An Antibody Fv Against a Bradyrhizobium Adenine-Specific DNA-Methyltransferase

The target was a site-specific DNA-methyltransferase (adenine-specific) from Bradyrhizobium, or possibly one domain of it.

Target sequence: MTNTDLIEQSFAIAWSVLERTGELGEPNWSANFLLDEIIERFRCGERRRLVLSNYAIDAYRRQPIKLVS

Starting antibody Fv, heavy chain then light chain: VH: QVQLQESGPGLVKPSETLSLTCTVSGYPIKRGDLWGWIRQPPGKGLEWIGSILGREITEYNPSLKTRVTISVDTSKNQFSLKLSSVTAADTAVYYCARIRRTFSPKLSRLIAIFEIWGQGTMVTVSS VL: QSALTQPPSASGSPGQSVTISCTGTSSDVGLINAISWYQQHPGKAPKLMIYEVSKRPSGVPDRFSGSKSGNTASLTVSGLQAEDEADYYCSSNLDLLTHVFGGGTKLTVL

Backbone model:
Amino acid sequence: MTNTDLIEQSFAIAWSVLERTGELGEPNWSANFLLDEIIERFRCGERRRLVLSNYAIDAYRRQPIKLVS
Amino acid sequence: QVQLQESGPGLVKPSETLSLTCTVSGYPIKRGDLWGWIRQPPGKGLEWIGSILGREITEYNPSLKTRVTISVDTSKNQFSLKLSSVTAADTAVYYCARIRRTFSPKLSRLIAIFEIWGQGTMVTVSS
Amino acid sequence: QSALTQPPSASGSPGQSVTISCTGTSSDVGLINAISWYQQHPGKAPKLMIYEVSKRPSGVPDRFSGSKSGNTASLTVSGLQAEDEADYYCSSNLDLLTHVFGGGTKLTVL
């Protein structure tokens, strides 16, 4: 498994969780936010897929959600 | 506006290392950014060389991967290409590019495209 | 190997429409869904014309359009103008960092 595979799989898990719970806001912003959080934790040494995904989920849940009518 | 400019020697001897730098203007390089190198031999098509995500995560064209290194220097706002052990087959125009990532909800996948290109620099490997 | 195949050339007369194809293998269905198209004039860098099969970036004329059917993506140039004479490349990403280009199509305006 490449580092790219780990990052994409961690993102896919985080996305699926937040999608299922109805928490996702604007898709491009949400995807970039989750990916940036995963990359930052990966840079700090984390290599466990579920830990990366949970970190991103927790970070996302702390953000105000912009509602676009 | 983001602009990219390649720089480096236009002539490289066989067996030596080709070394190019891409200077990014109008945008500070950030940890989550995607950058790429593409080349085009004279009269031929575009060939992806490799990409870098942030500073640590790289993928390279399998045909080149044993000879290629891509790196980022955030203090200089640059990213670089090194291609070792060059031959005449490595003669090409070399482009740097900013890769824009997006997510497609309909496709449930991450998409990456070459949004902004440098103007290109010709590198000749003389034999 | 998984690749994108383009015809080497295409042609049309001013005012006509021309379509350039980009075909993957059946194992690369996700590859075709993410197709982008690049226009390259001689001596110039490529320019993004179409992404995600059919989306146009700001500043690209609407006479450039994209579509797909099965395992083939298509770029259509309508109202052909002399300035459309260029090389056209399709491209896609296999993952976030990994890319492939088609072989390119030289479009000639007759």

Structures and outcomes alike were computed by a prediction model, and none has been checked by experiment. Antibody residues carry the prefix H: or L: and are numbered sequentially along each chain; the parent sequence is the best design so far.

The first mutant carried N to S at position L:93, in CDR-L3. It was predicted to boost binding and became the parent sequence. Neither the old asparagine nor the new serine held a steady contact with the target, so the gain cannot be traced to the side chain itself. Elsewhere, H:E56 gained a salt bridge with target R43, and packing on target P27 passed from H:P105 to H:F103.

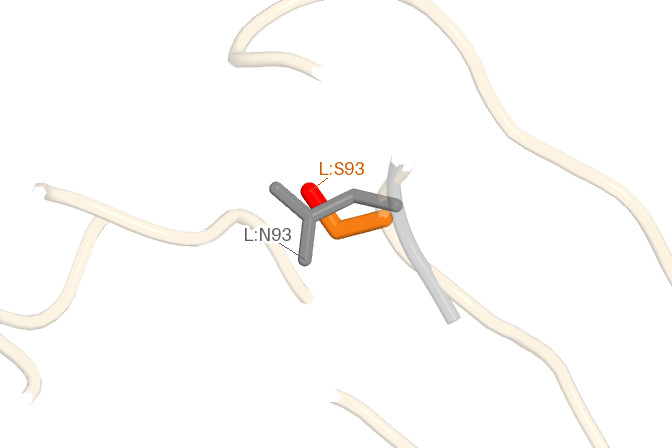
N to S at position L:93, with the old side chain in gray and the new one in orange; no target residue, which would be blue, is close enough to be drawn. The close-ups each come from a single predicted structure, whose polar contacts are dashed; only those that persist from model to model count as bonds in the text.

The second mutant combined R to H at position H:101, in CDR-H3, with D to K at position L:95, in CDR-L3. It ranked worse than the parent sequence, which was kept. H:R101 had hydrogen-bonded to target N32, packed on L35 and formed a salt bridge with D36. Histidine kept the first two contacts but not the salt bridge, perhaps because it is shorter and less reliably charged. L:K95 gained a salt bridge with target D5, which did not rescue the pair. H:F103 also lost its packing on target P27 and A31. The two substitutions were not separated.

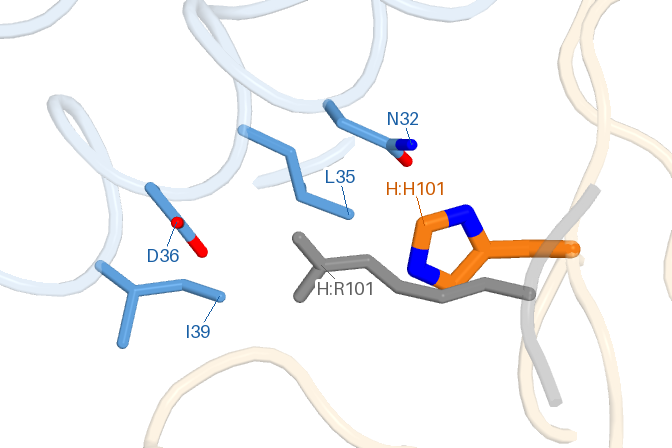
R to H at position H:101, drawn with target residues N32, L35, D36 and I39.

Next came R to W at position H:31, in CDR-H1, together with L to K at position H:53, in CDR-H2. This mutant was predicted to diminish binding greatly, and the parent sequence stood. H:R31 had packed on target R43 despite the like charges, while H:L53 had packed on the greasy side chain of I39. Neither replacement could be placed with confidence against the target. Lysine's charge probably suits the neighbourhood of I39 poorly, but the share of each substitution in the loss is unknown.

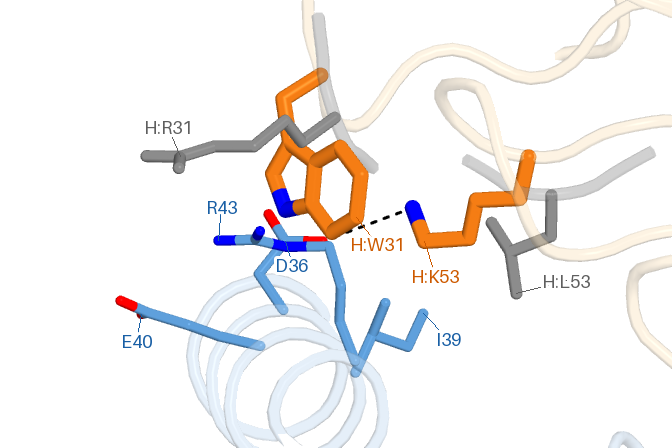
R to W at position H:31 and L to K at position H:53, drawn with target residues D36, I39, E40 and R43.

A single substitution followed, F to D at position H:103, in CDR-H3. The mutant scored far below the parent sequence and was set aside. The phenylalanine had packed on target F11, W15, P27 and A31, a largely hydrophobic patch, and its backbone had hydrogen-bonded to N28. The aspartate had no confidently predicted position there. The likely reason is that a small, charged side chain cannot replace an aromatic ring among such neighbours.

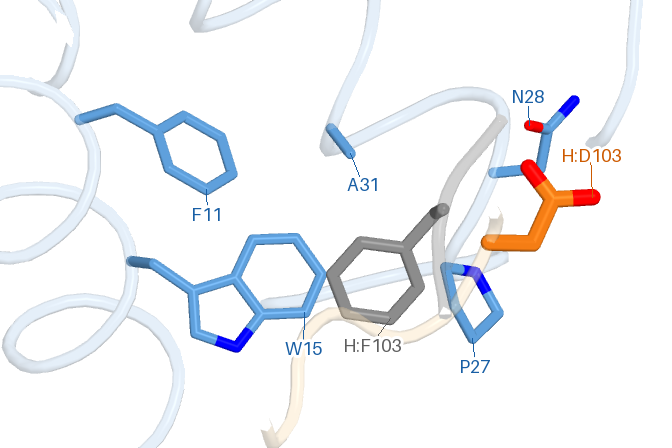
F to D at position H:103, drawn with target residues F11, W15, P27, N28 and A31.

At position H:57, in CDR-H2, I was changed to L. Predicted affinity was essentially unchanged, and the parent sequence was retained. Isoleucine had packed on target I7 and F42; leucine did the same and also reached N3. The two side chains are equally hydrophobic in character and alike in size, which probably explains why the exchange made so little difference.

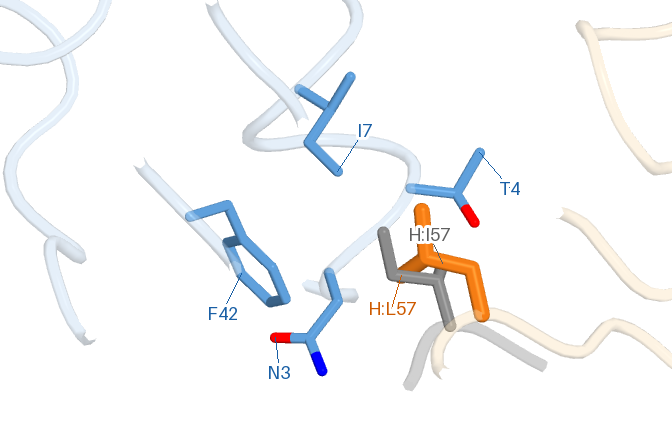
I to L at position H:57, drawn with target residues N3, T4, I7 and F42.

Another mutant paired R to W at position H:101 with T to Y at position H:102, both in CDR-H3. It was expected to reduce affinity, so the parent sequence remained in place. H:W101 packed on target A31, N32 and L35 but could offer neither the hydrogen bond to N32 nor the salt bridge with D36 that arginine had made. H:R31 picked up a salt bridge with D36 instead. H:T102 had only grazed target N28, and the tyrosine found no steady contact. H:F103 again lost P27 and A31. Loss of the arginine's charge is a plausible cause, though the pair was tested only together.

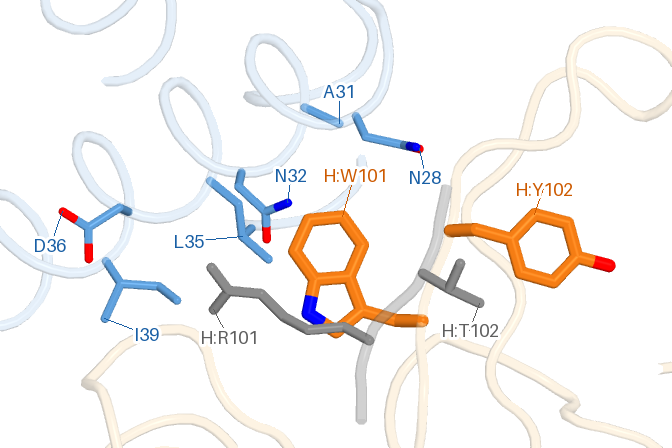
R to W at position H:101 and T to Y at position H:102, drawn with target residues N28, A31, N32, L35, D36 and I39.

The following mutant joined G to A at position H:32, in CDR-H1, to D to N at position L:95, in CDR-L3. It ranked better and became the new parent sequence. The glycine had made only slight contact with target D36; the alanine packed on I39. L:D95 had packed on target T4 while lying close to the like-charged D5 and E8. Asparagine touched T4 and E8 only lightly, but it carried no negative charge, and relief of that repulsion may have helped. The gain came despite the loss of H:E56's contacts with target R43, and it belongs to the pair, not to either substitution alone.

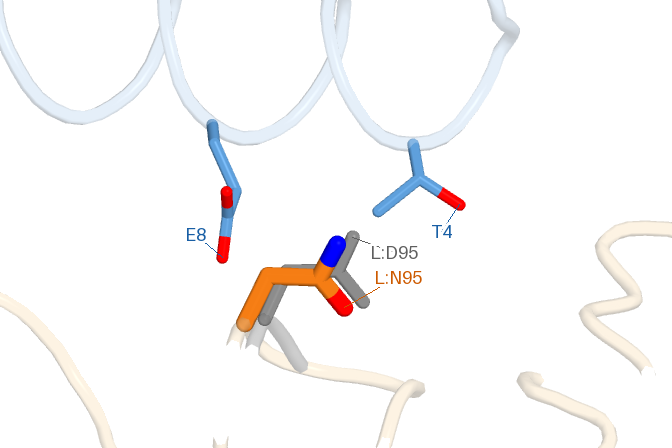
D to N at position L:95, drawn with target residues T4 and E8.

In CDR-H2, R was then replaced by G at position H:55. The mutant was predicted to enhance affinity, and it was carried forward as the parent sequence. The arginine had held no steady contact in the preceding model, although in the starting design it lay close to target R43, another positive charge. With glycine there, the backbone of neighbouring H:G54 hydrogen-bonded to R43, and H:E56 packed on R43 again. Removing a bulky, like-charged side chain probably made room for these contacts.

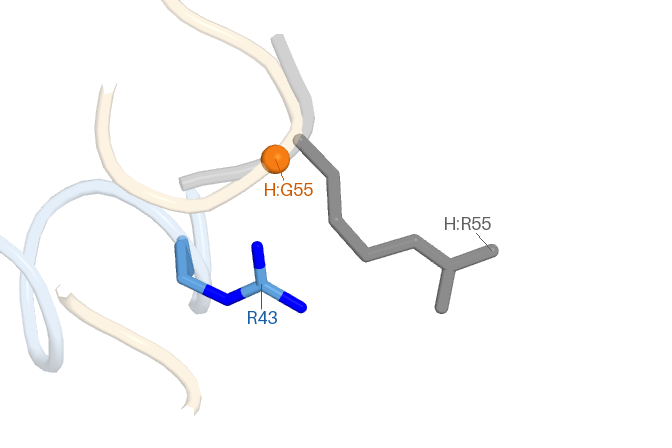
R to G at position H:55, drawn with target residue R43.

T to V at position H:102, in CDR-H3, was tried next. It scored level with the parent sequence, which was kept. Threonine and valine are similar in size, and each only brushed target N28. With so little contact at stake, the exchange of a hydroxyl for a methyl group apparently mattered little.

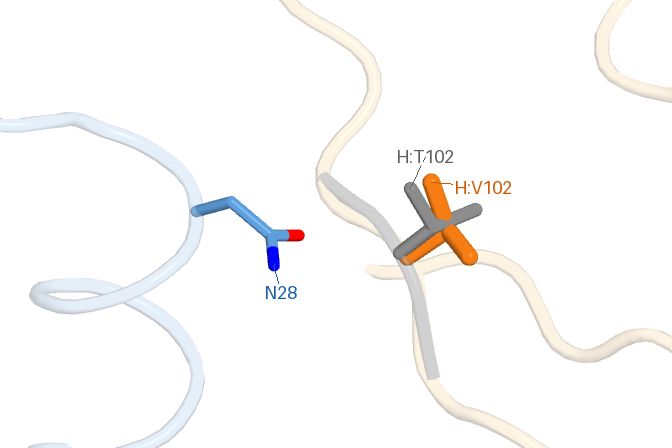
T to V at position H:102, drawn with target residue N28.

Two substitutions were then combined: A to P at position H:32, in CDR-H1, and L to I at position H:110, in CDR-H3. The mutant ranked far worse, leaving the parent sequence unchanged. H:P32 kept its packing on target D36 but lost I39. H:I110 still packed on A31 and L35 and gained F11, but no longer packed on N32. Further away, H:R31 lost its packing on E40, and the backbone of H:R101 lost its hydrogen bond to N32. Proline's rigidity may have disturbed CDR-H1, but the test cannot say which substitution did the harm.

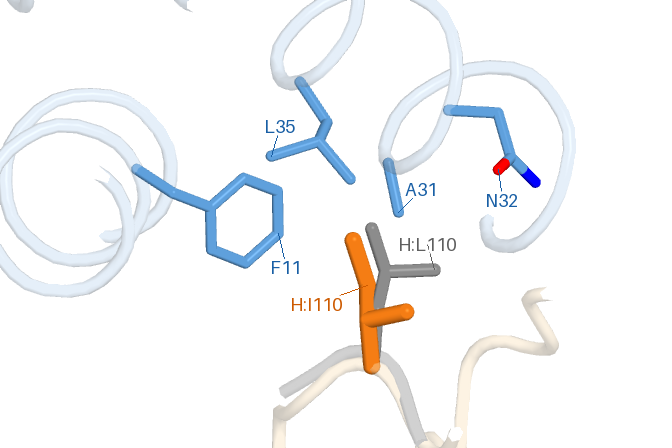
L to I at position H:110, drawn with target residues F11, A31, N32 and L35.

At position H:109, also in CDR-H3, R was changed to V. This was predicted to diminish binding, and the parent sequence was kept. The arginine had made only marginal contact with target F11; the valine made no steady contact, while neighbouring H:L110 gained packing on F11. These contacts do not explain the decline.

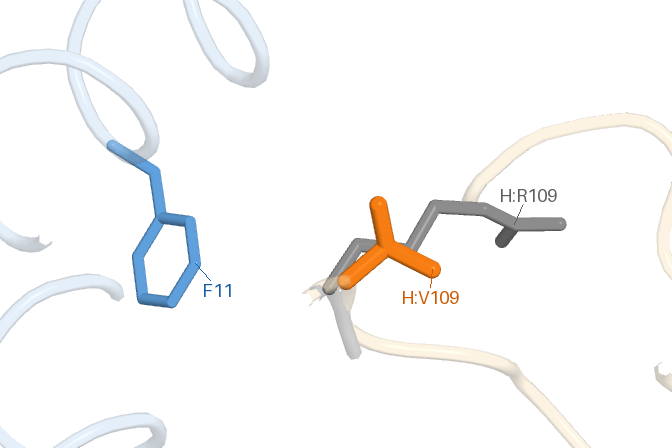
R to V at position H:109, drawn with target residue F11.

A further double mutant had E to W at position H:56, in CDR-H2, and F to Q at position H:103, in CDR-H3. It scored far below the parent sequence, which stayed in place. H:E56 had paired its negative charge with target R43; tryptophan packed on R43 and F42 but could not form the salt bridge. H:Q103 kept F11 and W15 but lost P27, N28 and A31, along with the backbone hydrogen bond to N28. A polar, non-aromatic side chain is probably a poor match for that patch, though the two effects were not isolated.

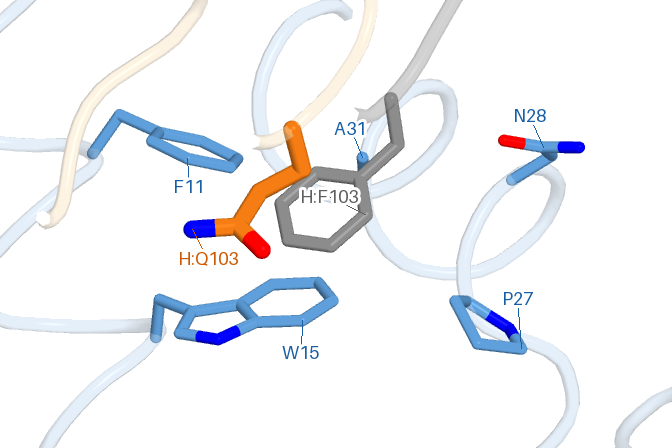
F to Q at position H:103, drawn with target residues F11, W15, P27, N28 and A31.

L to H at position H:53, in CDR-H2, was next combined with L to I at position H:110, in CDR-H3. The pair was expected to reduce affinity severely, and the parent sequence was retained. H:H53 still packed on target I39, and H:I110 still packed on A31 and L35, though not on N32. H:E59 gained contacts with T2 and T4, but H:A32 lost D36 and I39, and the backbone of H:G54 lost its hydrogen bond to R43. Histidine's greater polarity may suit I39 less well than leucine; the contacts do not apportion the loss.

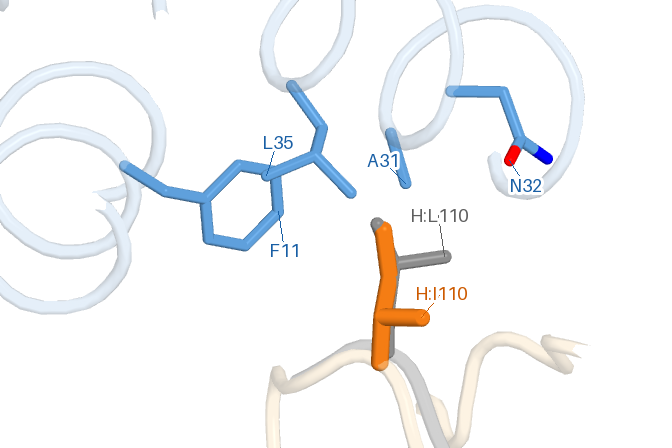
L to I at position H:110, drawn with target residues F11, A31, N32 and L35.

In CDR-L3, L was replaced by F at position L:97. The mutant ranked far worse than the parent sequence, which was kept. Phenylalanine touched more of the target than leucine had, adding I7 and E8 to T4. Yet H:R31 lost its packing on E40, H:E56 its packing on R43, and the backbone of H:R101 its hydrogen bond to N32. The larger ring may have shifted the antibody slightly, gaining local contact at the expense of the rest.

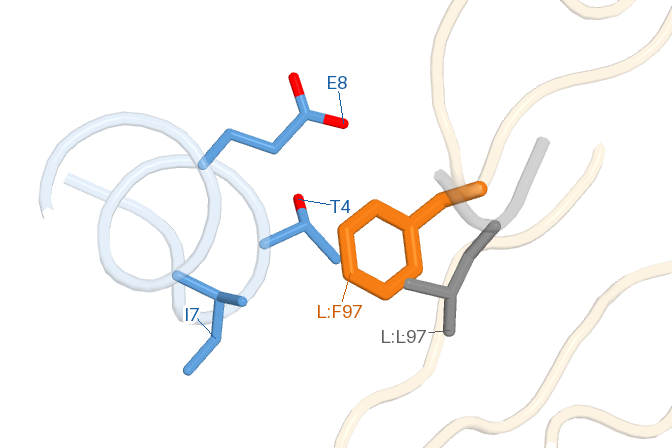
L to F at position L:97, drawn with target residues T4, I7 and E8.

G was changed to W at position H:55, in CDR-H2. The mutant ranked worse, and the parent sequence stood. Tryptophan packed on target R43, which glycine had barely met, but H:E56 lost both its packing and its salt bridge with that residue, and H:R31 lost its packing on E40. The bulk of the new side chain probably crowded out the better-matched glutamate.

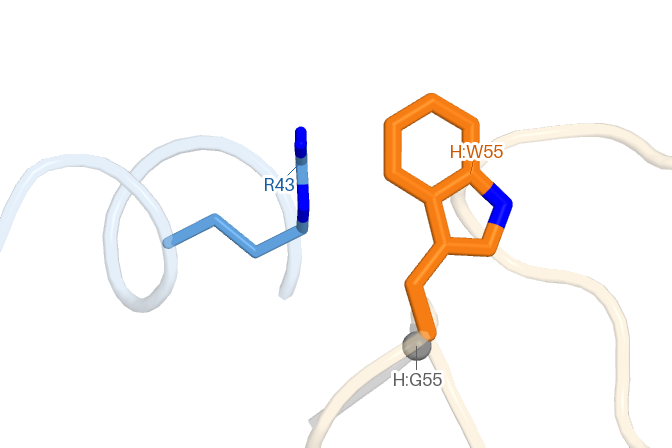
G to W at position H:55, drawn with target residue R43.

L to G at position L:96, in CDR-L3, was also tested alone. It was predicted to diminish binding greatly, and the parent sequence was not replaced. The backbone hydrogen bond to target E8 survived, but packing on E8 and L35 disappeared with the side chain. H:A32 also lost D36 and I39, and the backbone of H:R101 lost N32. The leucine side chain, not just the backbone beneath it, therefore appears to matter.

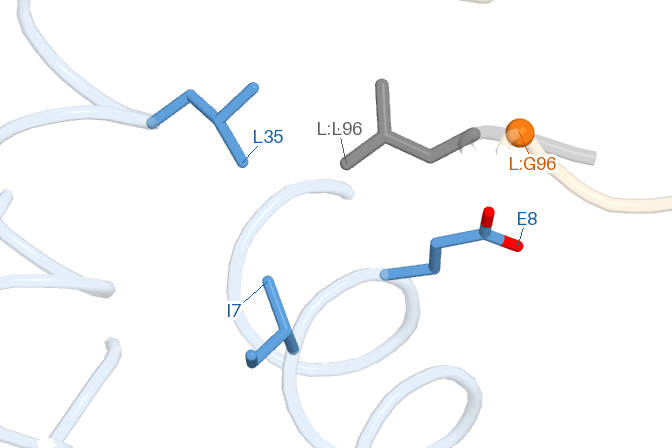
L to G at position L:96, drawn with target residues I7, E8 and L35.

The best design overall was the parent sequence that had stood since R to G at position H:55. It carried that substitution together with N to S at L:93, G to A at H:32 and D to N at L:95, and it was predicted to bind far better than the starting antibody.

Final antibody Fv, heavy chain then light chain: VH: QVQLQESGPGLVKPSETLSLTCTVSGYPIKRADLWGWIRQPPGKGLEWIGSILGGEITEYNPSLKTRVTISVDTSKNQFSLKLSSVTAADTAVYYCARIRRTFSPKLSRLIAIFEIWGQGTMVTVSS VL: QSALTQPPSASGSPGQSVTISCTGTSSDVGLINAISWYQQHPGKAPKLMIYEVSKRPSGVPDRFSGSKSGNTASLTVSGLQAEDEADYYCSSSLNLLTHVFGGGTKLTVL

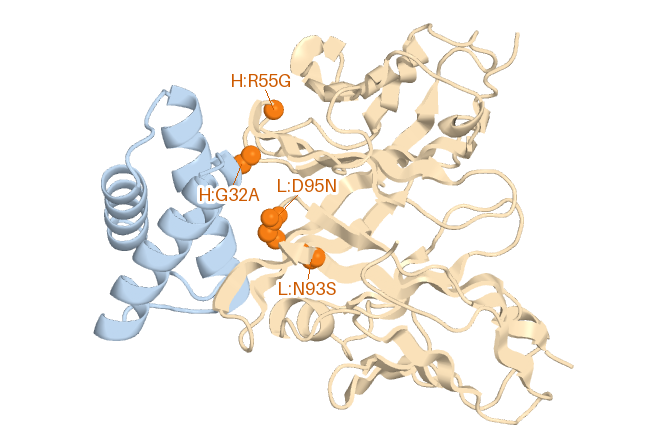
The whole final complex, with the target in pale blue, the antibody in pale orange and the side chains that differ from the starting design as orange spheres.

The predictions favor a binder that places an aromatic side chain at H:103, against target F11, W15, P27 and A31. Aspartate there was strongly unfavorable by itself, and glutamine fared no better in a pair. They also favor leucine at L:96, packed on E8 and L35, and at L:97, where the larger phenylalanine was costly. Leucine at H:110 looks preferable to isoleucine, but both tests of isoleucine included a second substitution.

Charge should be matched to the target's own. Arginine at H:101 suits D36, and both replacements ranked worse, although each had a partner. Glutamate at H:56 suits R43, and the position beside it, H:55, is best kept small: glycine ranked better than arginine and tryptophan alike. Near D5 and E8, uncharged asparagine at L:95 belonged to an improved pair, while lysine belonged to a worse one.

Hydrophobic side chains suit H:53, facing I39, and H:57, facing I7 and F42, where isoleucine and leucine were interchangeable. Position H:102 tolerated valine. Arginine at H:109 is best left alone, though its contacts do not show why. What to avoid is polarity or charge in the F11 and W15 patch, bulk that displaces a well-matched neighbour, and the assumption that more contact at one position means better predicted binding overall.